Q: The target is a retrotransposon gag domain-containing protein from Colocasia esculenta: MQTQAHTQAALQAQLEAQAQVPVPQAQDHGRPSIMERFKRMSPPSFKGESDPLLAESWMREIEKIFRAIRCTEDDKVTLATYMLQERADVWWSSLLRTRFEDGAVKVGWDEFVRLFRAKFVPEHIQDKMEQESLS
The starting nanobody, numbered sequentially, is: QVQLQESGGGLVQAGGSLRLSCAASGNISSFLGMGWYRQAPGKEREFVAAILLKGRTYYADSVKGRFTISRDNAKNTVYLQMNSLKPEDTAVYYCASADYGYWGQGTQVTVSS

A model of the two together, with the target as the first chain:
């Protein structure tokens, strides 16, 4: 049937175009998307490890990348949570499920940071880190 | 600013199918997650389904097994395939984005007996 051959040829042409010739993309006239620019900075993953210092280190590195690429506030939660894996991804997905079920879908960066720290950085560790930064 | 546009609603007989679309437009390249809600006359808006950036999906108990949410990231569009429709599914269906807290205008679905 000609439909399968036509579809496969169209797919192959699309892949070759993406691999061979940079063309302007529909949005922003070929500029890399904010996600592409974020990925080029080699952002760290966070798997939900029990060590709170890993959680704080991850957050600090992500925020450094946000400053370097000058992302807007609207993109920060999406970019950061893209790098969550394993237990951290499960935690975040469950939190979003609850918010969708309650109709409270907005999650801003400041709220994400509070929720993240409440989950992965216990209060006594947060207090210790604040004391050390004041020295 | 992000705009959400629903489409695909209409009139269908019980047992039939419809596919709703929610297109996100504006200067976005991705989105954290999208949800579908519905509101029948005289009732509160209720959750229907959600799909998250990494593909996880969630459904209200009343639609599990009949509705399927899916996403086309290249088009920034989320779909709700609604099968085995019942008169109780009659409502205005809204999409919402967790990334931005925005809601679409809604699309009417009417299921006749």
């Amino acid at each position: 049937m000609q439909t399968q051959a036509h579809t496969q040829a169209a797919l192959q042409a699309q892949l070759e175009a993406q691999a061979q010739v940079p063309v302007p993309q529909a949005q922003d006239h070929g500029r890399p998307s904010i996600m592409e620019r974020f990925k080029r900075m080699s952002p760290p993953s966070f798997k939900g490890e029990s060590d709170p210092l890993l959680a704080e280190s991850w957050m600090r590195e992500i925020e450094k990348i946000f400053r370097a690429i000058r992302c807007t506030e609207d993109d920060k939660v999406t970019l950061a949570t893209y790098m969550l894996q394993e237990r951290a991804d499960v935690w975040w997905s469950s939190l979003l499920r609850t918010r969708f079920e309650d109709g409270a879908v907005k999650v801003g960066w400041d709220e994400f940071v509070r929720l993240f720290r409440a989950k992965f950085v216990p209060e006594h560790i947060q207090d210790k880190m604040e004391q050390e930064s004041l020295s | 600013q992000v705009q959400l546009q629903e489409s695909g609603g209409g009139l269908v007989q019980a047992g039939g199918s419809l596919r709703l679309s929610c297109a996100a437009s504006g200067n976005i390249s991705s989105f954290l997650g999208m949800g579908w809600y519905r509101q029948a006359p005289g009732k509160e808006r209720e959750f229907v389904a959600a799909i998250l950036l990494k593909g996880r999906t969630y459904y209200a108990d009343s639609v599990k097994g009949r509705f399927t949410i899916s996403r086309d990231n290249a088009k920034n569009t989320v779909y709700l395939q609604m099968n085995s429709l019942k008169p109780e599914d009659t409502a205005v269906y809204y999409c919402a984005s967790a990334d931005y807290g925005y809601w679409g205008q809604g699309t009417q679905v009417t299921v006749s007996s």

A: All structures and binding effects here are a prediction model's estimates, not measurements.

Q: The first round is S30Y/L32H, in CDR1. Ser30 grazes target Thr78, while Leu32 packs against Thr78, Trp92 and Leu96. Does the variant at least match the start?

A: No, it is predicted to fall short, with no reliable pose. Histidine may be too polar for that largely hydrophobic patch, though either substitution could be responsible.

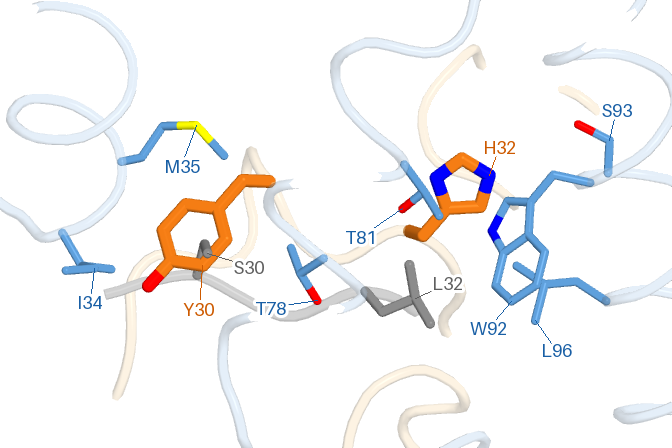
S30Y/L32H near target Thr78, Trp92 and Leu96, with old side chains gray, new ones orange and target residues blue. Only one of the repeated predictions is pictured each time, with dashes for its possible hydrogen bonds; the text counts only contacts that most of the models share.

Q: What does L32Y alone do to the interaction?

A: It loosens it greatly in the prediction, again leaving the pose uncertain. The space leucine fills probably cannot take a large ring.

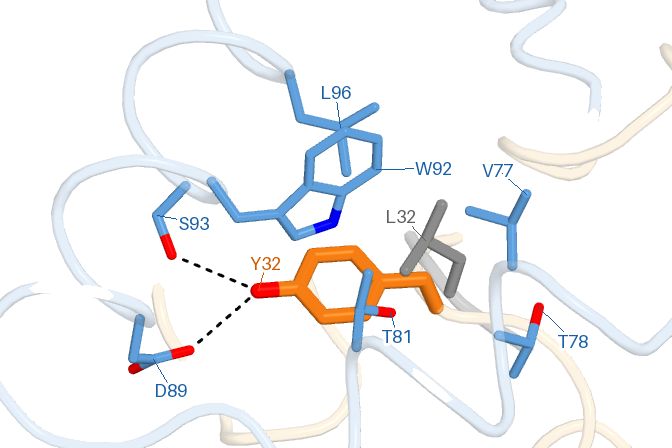
L32Y with target Thr78, Trp92 and Leu96.

Q: In CDR3, Gly101 lightly touches target Val105 and Lys106. What would you expect from G101R?

A: Probably much weaker binding. No dependable pose emerges, but arginine could crowd this target loop or repel its Lys106.

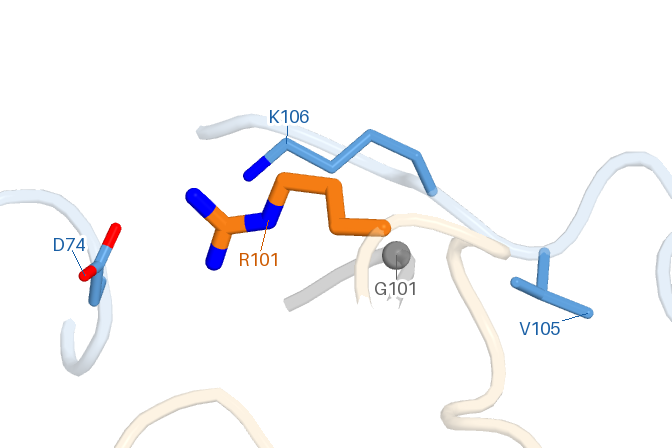
G101R with target Val105 and Lys106.

Q: Does S30D/G35D cost anything? These CDR1 residues just brush target Thr78 and Phe100, respectively.

A: Yes, much predicted binding is lost, and the pose is unclear. Burying a charge beside target Phe100 could be costly, though Asp30 may also contribute.

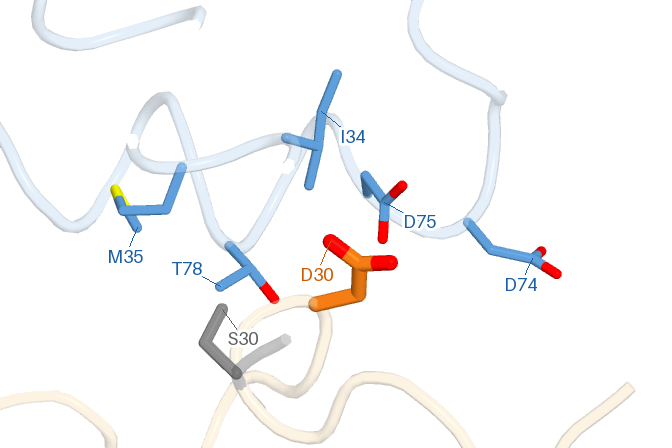
The S30D substitution with target Asp74, Asp75 and Thr78.

Q: Tyr58 in CDR2 rests against target Arg97, and Asp99 in CDR3 hydrogen-bonds to target Thr78. True or false: Y58K/D99T costs binding.

A: True, the predicted loss is large, with no trustworthy pose. Lysine might repel target Arg97, but its effect cannot be separated from the threonine's.

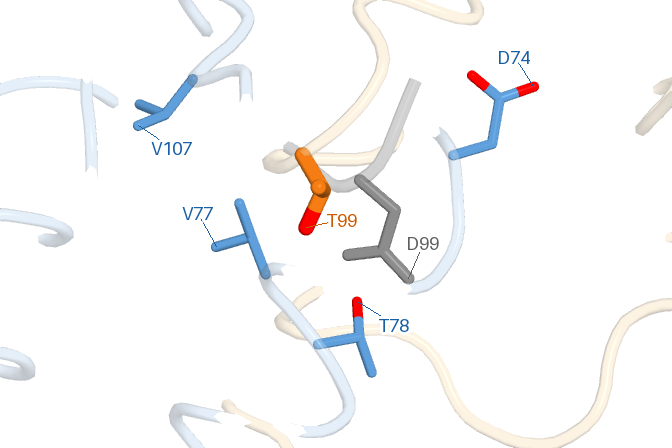
The D99T substitution with target Asp74 and Thr78.

Q: G35P/Y100K replaces the glycine near target Phe100 and a CDR3 tyrosine lying against target Asp74. Is it at least as good as the start?

A: Yes, it is predicted to surpass it and becomes the current lead. In a shifted pose, Pro35 packs against target Phe100, while Lys100 hydrogen-bonds to the backbone of target Asp74 and forms a salt bridge with Asp75. Both nonpolar packing and charge pairing plausibly help.

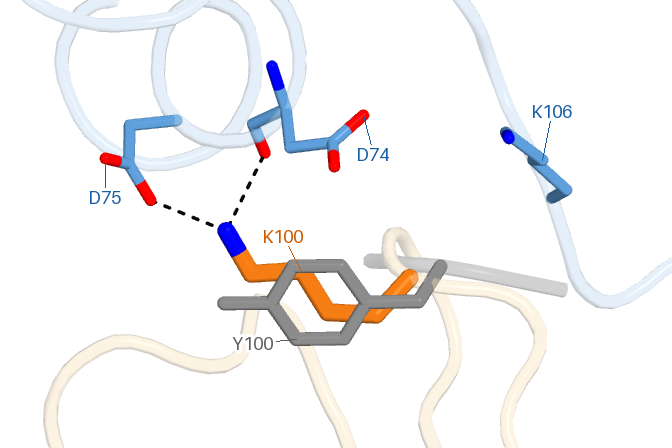
The Y100K substitution with target Asp74 and Asp75.

Q: In this lead, CDR2's Arg56 pairs with target Asp89 and hydrogen-bonds to Ser93. CDR3's Ala98 touches target Phe100 and shares a backbone hydrogen bond with Lys106. What does R56K/A98Y do?

A: It loosens the modelled interaction. The pose moves and Tyr98 contacts target Leu96, Arg99, Phe100 and the adjoining loop, but the bonds to Asp89, Ser93 and Lys106 disappear. Broader contact apparently does not ensure a better fit.

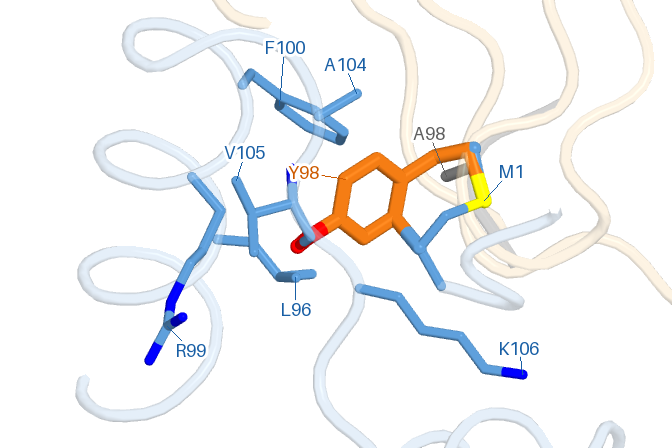
The A98Y substitution with target Leu96, Phe100 and Val105.

Q: What would you expect from S97W/A98M? It changes the same alanine and its neighbor Ser97, which skims target Val105.

A: Probably weaker binding. Trp97 gains little contact, while Met98 keeps the backbone bond and adds packing against target Leu96 and Val105. The contacts do not explain the decline, though the pose shifts.

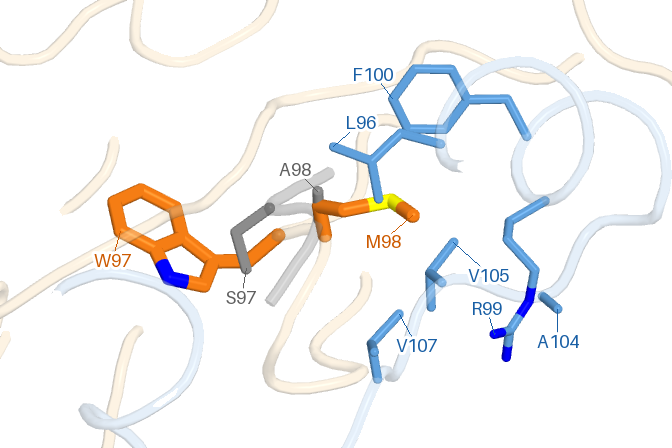
S97W/A98M with target Leu96, Phe100 and Val105.

Q: Does Y58V/A98E cost anything? Besides Ala98, it replaces Tyr58, which now lies against target Ser93 and Arg97 and hydrogen-bonds to Ser93's backbone.

A: Yes, predicted binding drops. Val58 retains only target Arg97, Glu98 lacks alanine's backbone bond, and binder Lys54 loses its salt bridge to target Asp89. A lost ring and a charge beside target Phe100 are both suspects.

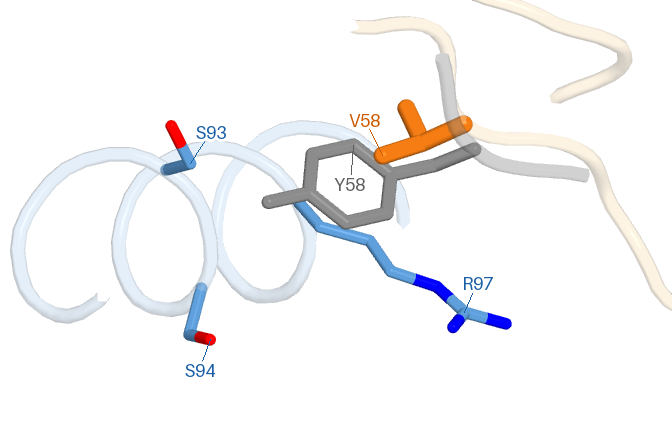
The Y58V substitution with target Ser93 and Arg97.

Q: Asp99 hydrogen-bonds to target Thr78 and, backbone to backbone, to Val105. True or false: D99Y costs binding.

A: True, according to the prediction. Tyr99 contacts target Asp74 and Asp75, while binder Lys100 loses its bonds to both. The ring seems to displace a more useful partner.

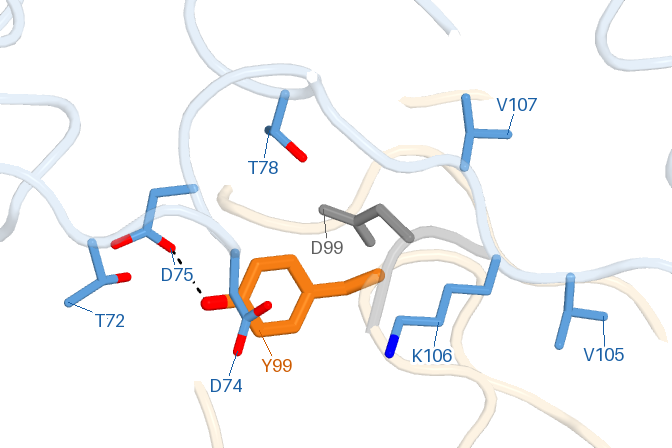
D99Y with target Asp74, Asp75 and Thr78.

Q: R56L/Y58F changes the arginine paired with target Asp89 and the tyrosine against Ser93 and Arg97. Does it measure up to the current lead?

A: Yes, it is predicted to do better and takes over. Leu56 hardly touches the target, so Arg56's salt bridge is evidently dispensable here. As the pose shifts, Phe58 reaches target Phe100, and binder Lys54 and Tyr59 gain hydrogen bonds to target Thr81 and Arg97, respectively. The new seating may explain the gain.

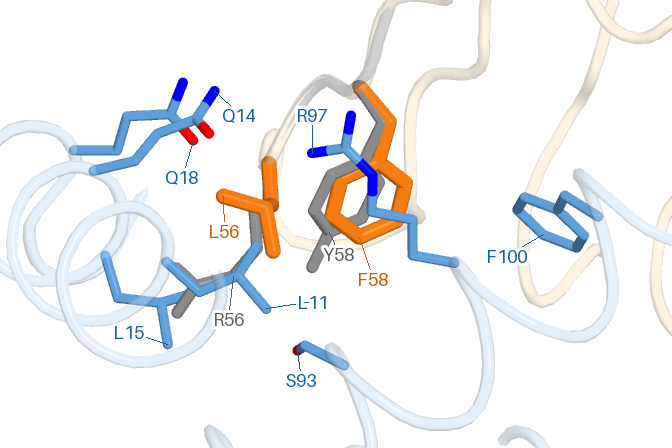
R56L/Y58F with target Ser93, Arg97 and Phe100.

Q: Pro35 sits against target Phe100. What does P35T do?

A: It greatly loosens the predicted interaction. Threonine still touches that ring, but the pose moves and binder Tyr59 loses its bond to target Arg97. Proline may matter more for backbone shape than for contact.

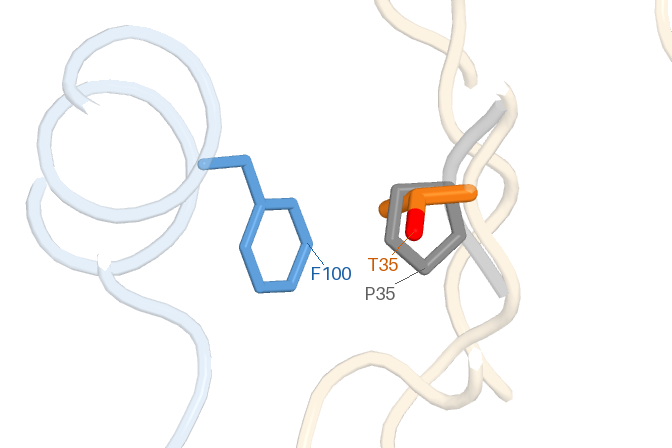
P35T with target Phe100.

Q: Asp99 still bonds to target Thr78 and Val105. What would you expect from D99N?

A: Probably stronger binding, making this the current lead. Asn99 gives up target Thr78 but keeps Val105, packs against Lys106 and Val107, and hydrogen-bonds to Val107's backbone. Binder Lys100 gains a salt bridge to target Asp74. The amide can donate hydrogen bonds, and likely relieves repulsion near the target's aspartates.

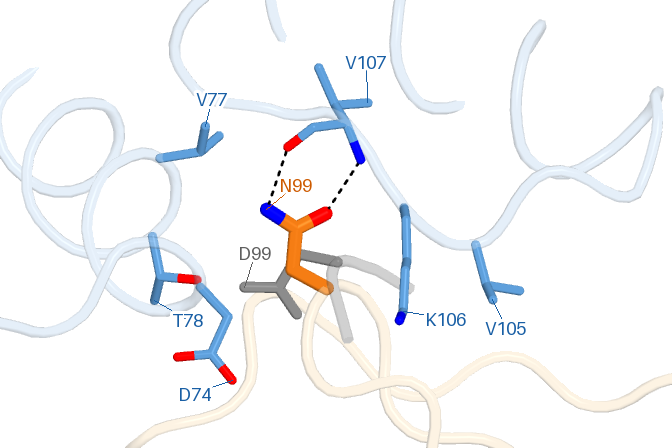
D99N with target Asp74, Val105 and Val107.

Q: Leu32 now touches target Thr78 and Leu96. In CDR2, Lys54 pairs with target Asp89 and hydrogen-bonds to the backbone of Thr81, Tyr82 and Leu84. Does L32S/K54F cost anything?

A: Yes, a great deal of predicted binding. Ser32 scarcely reaches its neighbors, and Phe54 keeps only the packing against target Tyr82. Without lysine's amino group, the polar network is gone, although the shrunken side chain at 32 may share the blame.

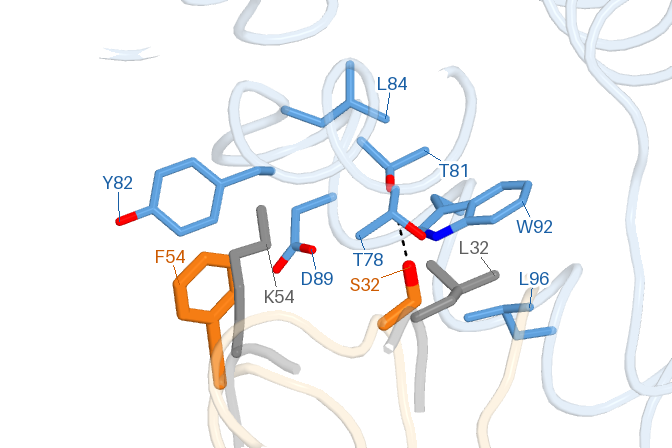
L32S/K54F with target Tyr82, Asp89 and Leu96.

Q: Asn99 lies along target Val105 to Val107. True or false: N99E costs binding.

A: True, modelled binding falls. Glu99 bonds to target Thr78, as aspartate did, and leaves the loop, supporting the idea that a neutral amide suits this spot better than an acid.

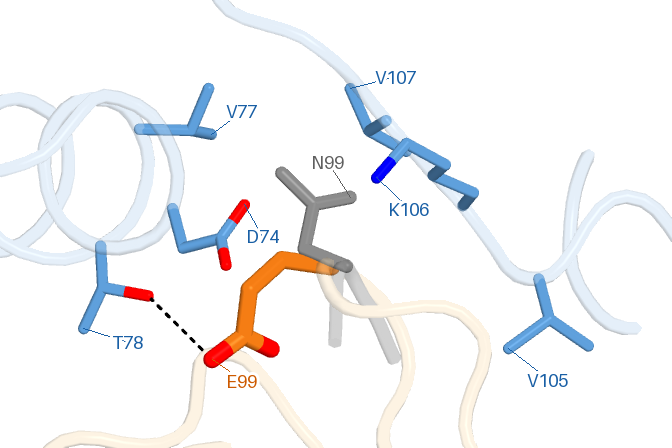
N99E with target Thr78, Val105 and Val107.

Q: L32W/P35S replaces the leucine against target Thr78 and Leu96, and the proline, now just grazing target Val105. Does it at least equal the current lead?

A: No, it is predicted to fall far short, without a credible pose. Excess bulk at 32 and loss of proline's constraint would both fit earlier rounds.

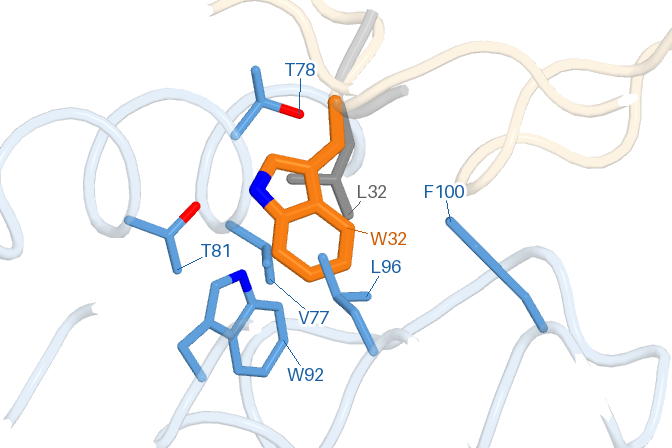
The L32W substitution with target Thr78, Trp92 and Leu96.

Q: Which design comes out best?

A: The one carrying G35P/R56L/Y58F/D99N/Y100K, predicted to bind far better than the start, with a confidently modelled interface: QVQLQESGGGLVQAGGSLRLSCAASGNISSFLGMPWYRQAPGKEREFVAAILLKGLTFYADSVKGRFTISRDNAKNTVYLQMNSLKPEDTAVYYCASANKGYWGQGTQVTVSS

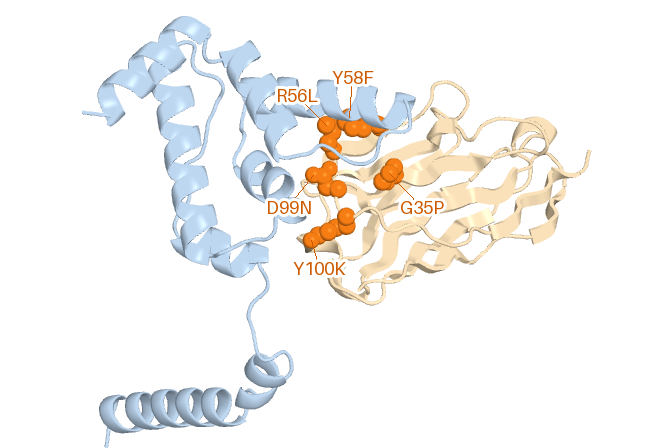
The final complex, with the target pale blue, the binder pale orange and side chains differing from the start as orange spheres.

Q: What does this target want from a binder?

A: The predictions favor nonpolar packing around target Leu96 and Phe100, supplied by binder Leu32, Phe47, Ala50, Leu52 and Ala98, with Tyr37 bonding to Phe100's backbone. On either side they favor lysines: binder Lys54 for target Asp89 and nearby backbone carbonyls, and binder Lys100 for target Asp74 and Asp75. Binder position 99 does best with a neutral amide along the target's Val105 to Val107 loop, and position 35 with proline. An aromatic ring at 58 appears to suit target Ser93 and Arg97, while 56 needs no charge.

They disfavor tyrosine at binder position 32, threonine at 35, acids or tyrosine at 99, and arginine at 101. Other replacements of Leu32, anything larger than Ala98 and loss of Lys54 also look unwise, though that evidence comes only from paired substitutions.